User: The target is a DUF1893 domain-containing protein from a Bacillota bacterium, possibly just one domain of it, and the binder is a nanobody.

Target sequence: MTQVNDLELAKTELLTGDYALVIVKDGEVLFASKENSIGPIYQAVRQFGKTLEGASAADKVVGKAAALFCKTVGIKAVFARLISETAVEILTAAGIELEFDKSCPYILNRTRDGMCPIERLALDVDDGMALLEKVGRFLGDIR

Starting nanobody: EVQLVESGGGVVQPGGSLRLSCVASRIGYGIEVMAWYRQTPGNQRDWLATIFSSGTTYYADSVKGRFTVSRDNAKNTVYLQMNSLRPEDTALYYCRDFQYPYWGQGTLVTVSS

Structure prediction before any mutation:
């Protein structure tokens, strides 16, 4: 029996296809996006919900919000090119398998003169469902 | 190729202490983030503590206050100081570098009365 490693497939697709997010389950790509920021993981969670349980995700940048979303829907493994220290704690405490290229104290905004707006939005939120709602409003997806 | 070598395990009485070491085998390799895990037979590895090159640390609730992770960058070594040991701390202990995600042989800690 040939065993496909979903995390390695997601990581390979991310890097070779220049994607920002790739989600793989049972050897098949469920979602892939080249869009930066929180939008891709937010939309994947909205579109697939609990179908993501047991999936593996490769992501260009993982901050607190993305980590909480992964925990909430039951992602089992994550690869990140860049990950925040808080995201590392969240994923490891949740028992999610983790690999990454580089870590940082927190995710910076585009101009690199402060914290990413989504990192800031997530500072005082530890519940993934509550954060999903806040991010949805921030993105103009709900209400 | 980078290998992480765990050492310092042994047999202690309940209430005792041990210090574990994790050394990177490759000269010049700088450990950015290191975590400690432990495993009992038939179970998945449990996360215990993480230390970043920044000095930031995180601990699992089960070991908070009893275990301390630290690092000596000059020796390329990460330590796990384990105090107030209990029989349920008996396990094989591993260190993990998330940038080179492999598992070594671990170091055995046995806490018995």
């Amino acid at each position: 029996m040939t065993q496909v490693n979903d995390l390695e497939l997601a990581k390979t697709e991310l890097l070779t296809g220049d994607y920002a997010l790739v989600i793989v389950k049972d050897g098949e790509v469920l979602f892939a996006s080249k869009e930066n920021s929180i939008g891709p993981i937010y939309q994947a969670v909205r579109q697939f919900g609990k179908t993501l349980e047991g999936a593996s995700a490769a992501d260009k940048v993982v901050g607190k919000a993305a980590a909480l979303f992964c925990k909430t829907v039951g992602i089992k493994a994550v690869f990140a090119r860049l990950i925040s220290e808080t995201a590392v704690e969240i994923l490891t405490a949740a028992g999610i398998e983790l690999e990454f290229d580089k870590s940082c104290p927190y995710i910076l905004n585009r101009t690199r003169d402060g914290m990413c707006p989504i990192e800031r939005l997530a500072l005082d939120v530890d519940d993934g469902m509550a954060l999903l709602e806040k991010v949805g409003r921030f993105l103009g997806d709900i209400r | 190729e980078v290998q992480l070598v765990e050492s310092g395990g042994g047999v202690v009485q309940p209430g005792g202490s041990l210090r574990l070491s994790c050394v990177a085998s490759r000269i010049g390799y700088g450990i950015e983030v290191m975590a400690w895990y432990r495993q009992t037979p038939g179970n998945q590895r449990d996360w215990l503590a993480t230390i970043f090159s920044s000095g930031t640390t995180y601990y699992a609730d089960s070991v908070k206050g009893r275990f301390t992770v630290s690092r000596d960058n000059a020796k390329n070594t990460v330590y796990l100081q384990m105090n107030s040991l209990r029989p349920e701390d008996t396990a094989l202990y591993y260190c993990r570098d998330f940038q080179y995600p492999y598992w070594g042989q671990g170091t055995l800690v046995t806490v018995s009365s």

Where is the site?

Advisor: It spans a target helix carrying E85, V88, E89, T92 and A93, and a neighbouring stretch of strand and loop from L98 to S103. Numbering runs sequentially along each chain, with no antibody scheme. All structures and binding outcomes here are computed, not measured.

User: What does the nanobody mutation Q99->I, in CDR3, do to binding?

Advisor: Nothing notable; predicted binding holds steady. Glutamine rests against target F100 and D101 and hydrogen-bonds to the D101 backbone. Isoleucine keeps the packing without the bond, which therefore seems dispensable. The starting design remains the current lead.

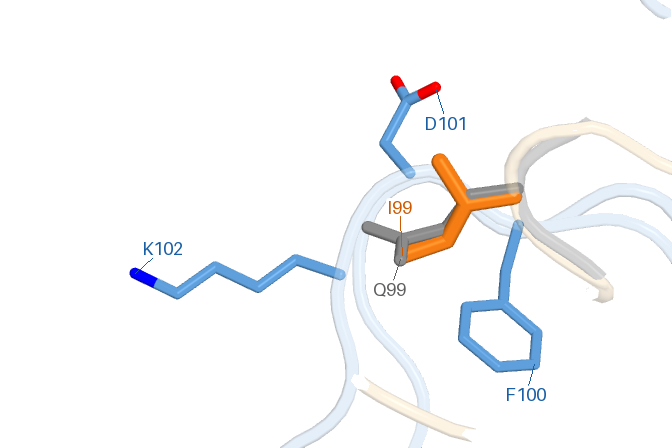
Q99->I beside target F100, D101 and K102, with the old side chain gray, the new one orange and target residues blue. Only one of the repeated predictions is pictured each time, with dashes for its possible hydrogen bonds; a bond that most other predictions lack is treated as absent in the text.

User: Does V33->Y, in CDR1, sacrifice binding strength?

Advisor: Yes, predicted strength falls sharply. Valine sits against target F100, whereas the tyrosine variant has no reliable bound structure. The ring may be too large for the space.

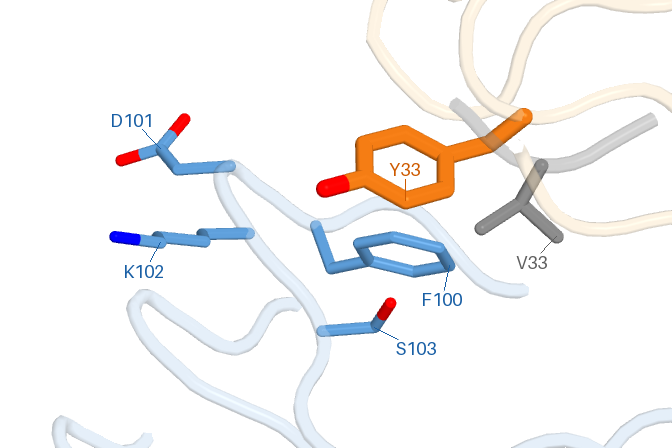
V33->Y with target F100, D101, K102 and S103.

User: Assuming the F98->L variant were built, would it beat the current lead?

Advisor: Probably not; it is expected to fall far short. The nanobody's F98, in CDR3, contacts target T92, L98 and F100, and its backbone hydrogen-bonds to that of F100. The leucine variant cannot be placed with confidence, suggesting that hydrophobicity alone is insufficient here.

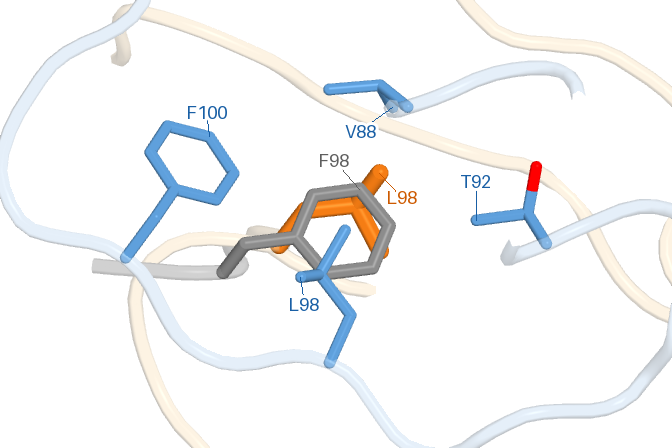
F98->L with target V88, T92, L98 and F100.

User: Relative to the current lead, is V33->T a tighter or looser binder?

Advisor: Tighter, by prediction, so it becomes the current lead. Threonine is about valine's size and still meets target F100, while its hydroxyl adds a hydrogen bond to target S103. The nanobody's E32 loses a hydrogen bond to S103, and its Q99 eases away from F100. A small polar residue seems to suit this spot between a ring and a serine.

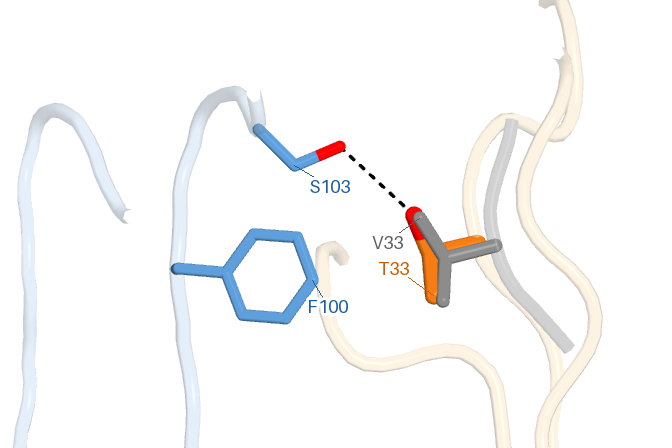
V33->T with target F100 and S103.

User: Would one expect F52->L, in CDR2, to bind less well?

Advisor: Yes, much weaker binding is predicted. Phenylalanine lies against target E85, V88 and S103, linking both halves of the site. Leucine gives no dependable binding geometry, perhaps because it cannot cover that span.

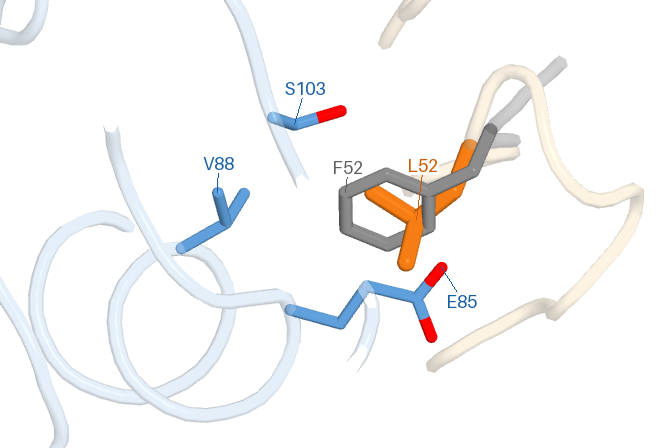
F52->L with target E85, V88 and S103.

User: I'm deciding whether to order T50->A, also in CDR2. Does it bind better or worse?

Advisor: Worse; predicted binding drops. Threonine only grazes target V88 and T92, and alanine makes no lasting contact, although the nanobody's E32 regains its bond to S103. Such light contacts hardly explain the loss; threonine may help support the nanobody's own binding surface.

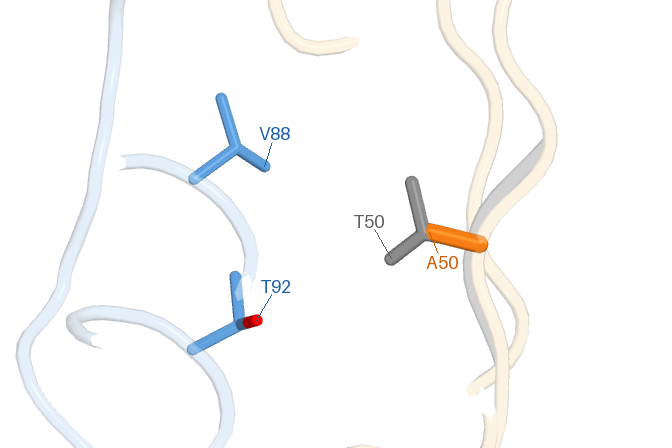
T50->A with target V88 and T92.

User: What does F98->W do to binding?

Advisor: It greatly weakens predicted binding, and no trustworthy complex emerges. Tryptophan is still aromatic, but its larger ring system probably fits poorly where phenylalanine nestles among target T92, L98 and F100.

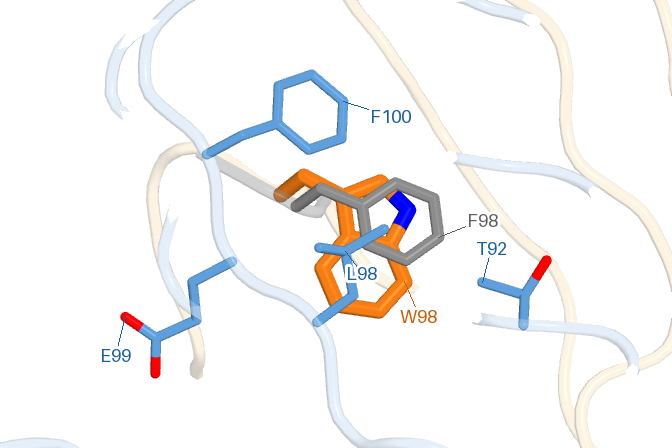
F98->W with target T92, L98, E99 and F100.

User: Does Y58->F, in CDR2, sacrifice binding strength?

Advisor: No, computed strength improves, and the mutation joins V33->T in the current lead. Either ring lies against target E85 and E89, and the nanobody's T56 now also packs against E85. Tyrosine's hydroxyl makes no evident bond to the target, so removing it may spare the cost of stripping water from an unpaired polar group.

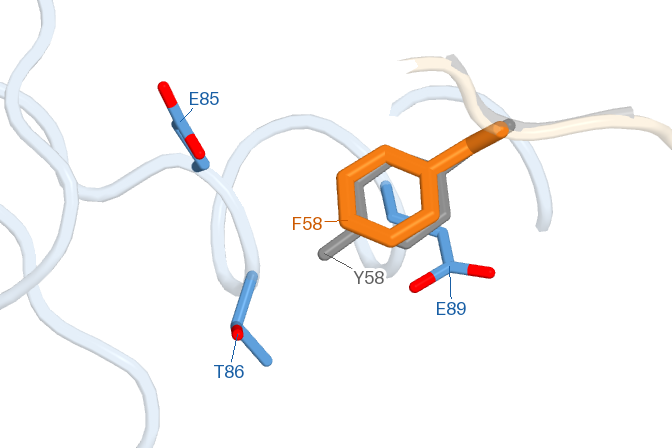
Y58->F with target E85, T86 and E89.

User: If T33->S were built, would it beat the current lead?

Advisor: Probably not; they are predicted to be even, so threonine stays. Serine only brushes target F100 and lacks the bond to S103, while the nanobody's F98 picks up target V88. That hydrogen bond is apparently not the whole reason a small polar residue does well here.

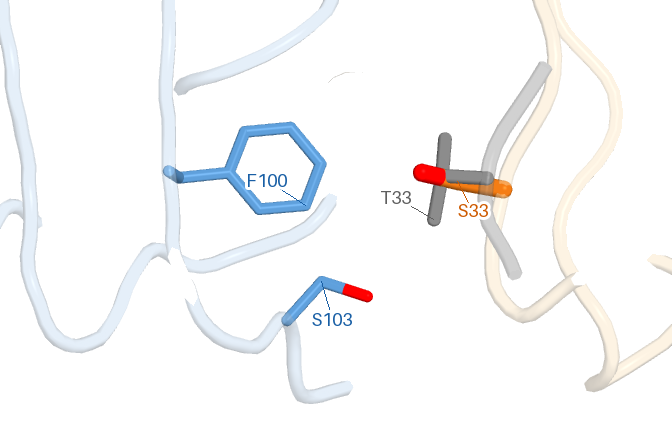
T33->S with target F100 and S103.

User: Is Q99->K a tighter or looser binder than the current lead?

Advisor: Tighter in the prediction, and lysine is carried forward. Both side chains make only glancing contact with target F100 and D101, so contacts don't explain the gain. Longer-range attraction to the acidic D101 is plausible, though no salt bridge appears.

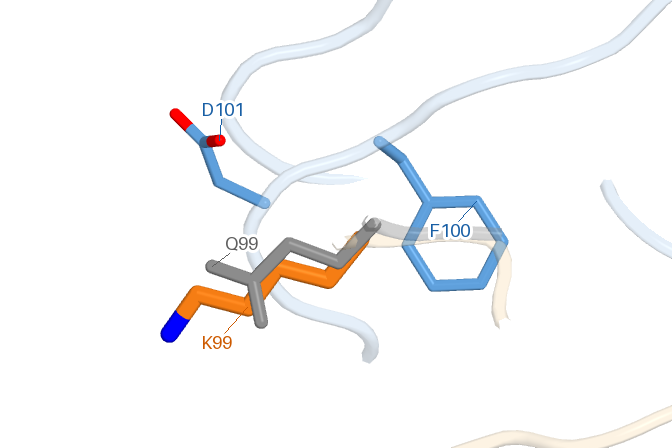
Q99->K with target F100 and D101.

User: Is T50->S predicted to bind less well than the current lead?

Advisor: No, comparable binding is expected, and the current lead keeps threonine. Serine gives up the faint contact with target V88 and T92, just as alanine does, yet costs nothing noticeable. That points to the hydroxyl as the useful feature, though no target partner for it is evident.

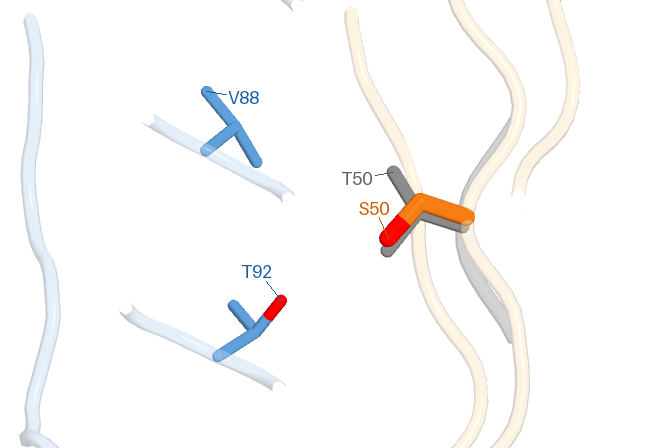
T50->S with target V88 and T92.

User: Suppose I order T56->K, in CDR2. Does it bind better or worse?

Advisor: Neither; predicted binding is about the same, so it is not adopted. Threonine hydrogen-bonds to and packs against target E85, whereas lysine forms salt bridges with E85 and E89. Meanwhile the nanobody's S54 loses its hydrogen bond to E85, F58 its contact with E85, and F52 its contact with S103. These losses may cancel the benefit of pairing charges.

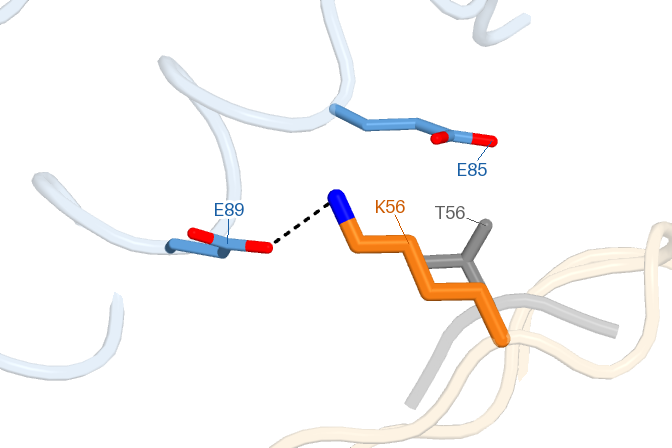
T56->K with target E85 and E89.

User: What does F52->I do to binding?

Advisor: It weakens predicted binding severely. Isoleucine still touches target E85 and V88 but no longer reaches S103, and the nanobody's T33 loses its bond to that serine. Together with the leucine result, this suggests the position needs the length and flat face of a ring.

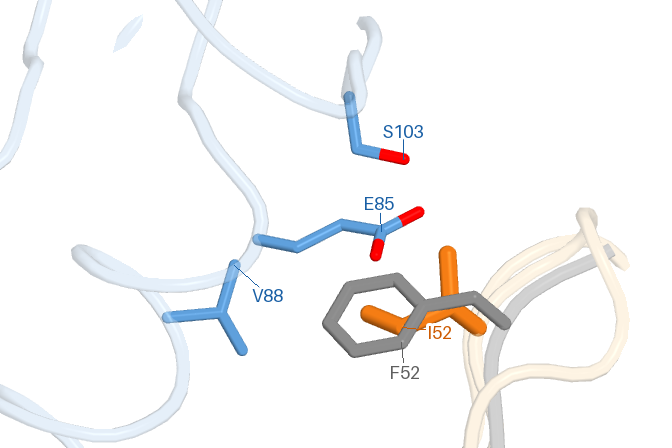
F52->I with target E85, V88 and S103.

User: Does F98->S sacrifice binding strength?

Advisor: Yes, a great deal of it, by prediction. Serine retains the backbone hydrogen bond and contact with target F100, but loses target T92 and L98. Backbone pairing apparently cannot make up for the missing ring.

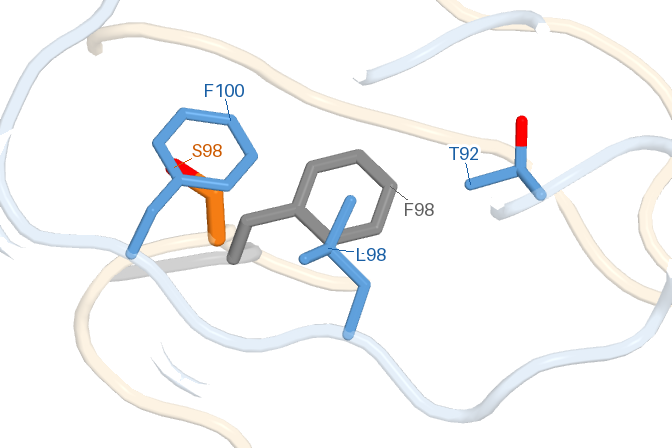
F98->S with target T92, L98 and F100.

User: Now that lysine occupies position 99, would T33->S beat the current lead?

Advisor: Probably not; they are again expected to be level, and threonine stays. Serine packs against target F100 without bonding to S103. The nanobody's E32 gains a salt bridge to target K102 and its F98 gains contact with V88, which may compensate.

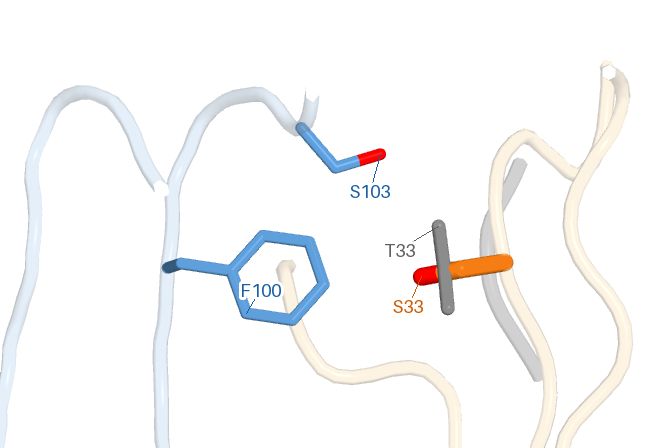
T33->S with target F100 and S103.

User: Is F98->R a tighter or looser binder?

Advisor: It is predicted to be far looser, with no credible docked arrangement. Arginine would put a charge where phenylalanine meets the largely nonpolar patch of target T92, L98 and F100, and burying it there is probably costly.

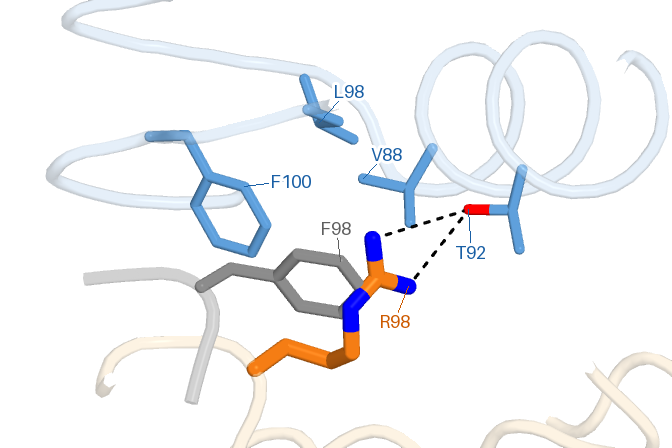
F98->R with target V88, T92, L98 and F100.

User: Would one expect T50->R to bind less well?

Advisor: Yes, far weaker binding is predicted. Where threonine hardly touches the target, arginine presses against V88 and T92, hydrogen-bonds to T92 and forms a salt bridge with E89. The nanobody's E32 also gains contact with K102 and a bond to S103. However, its framework residue W47 loses target T92 and A93, and its F52 loses S103. The long side chain seems to win its contacts by displacing more valuable aromatic packing.

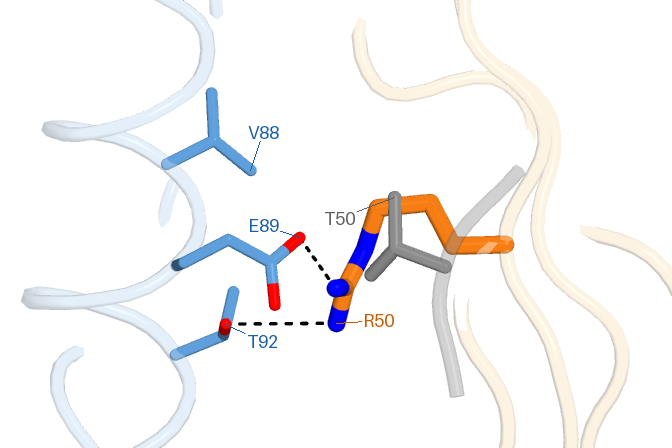
T50->R with target V88, E89 and T92.

User: Which design is best overall?

Advisor: It is V33->T + Y58->F + Q99->K, which is predicted to bind far better than the start and has a confidently modelled interface.

Final sequence: EVQLVESGGGVVQPGGSLRLSCVASRIGYGIETMAWYRQTPGNQRDWLATIFSSGTTFYADSVKGRFTVSRDNAKNTVYLQMNSLRPEDTALYYCRDFKYPYWGQGTLVTVSS

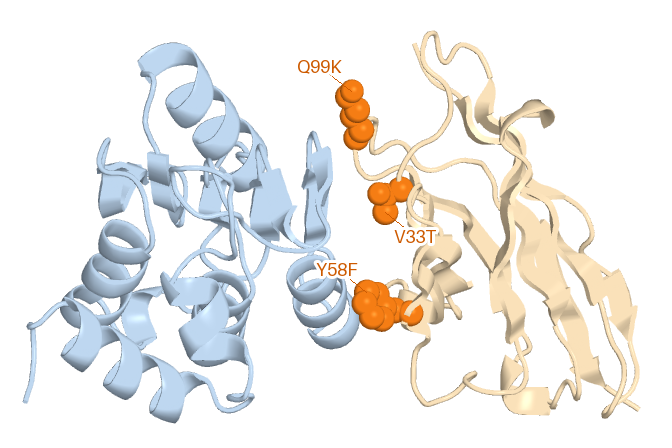
The whole final complex, with the target pale blue, the nanobody pale orange and the side chains that differ from the start as orange spheres.

User: What does this target want from a binder?

Advisor: The predictions favor phenylalanine at nanobody position 98, against target T92, L98 and F100, and at 52, across target E85, V88 and S103. Every replacement tried at either position brings a large predicted loss. Around those rings, they favor phenylalanine over tyrosine at 58, a small hydroxyl-bearing residue at 33 and 50, and lysine at 99.

The nanobody's S54 and T56 hydrogen-bond to target E85, and lysine at 56 offers no net gain. Its W47 covers target T92 and A93, R96 bonds to the target L98 backbone, and P101 rests on target E99. Of these, only T56 is varied, so the importance of the others is untested.

The predictions argue against bulky residues at 33 or 50, against alanine at 50, and against adding a salt bridge at the expense of the surrounding aromatic packing.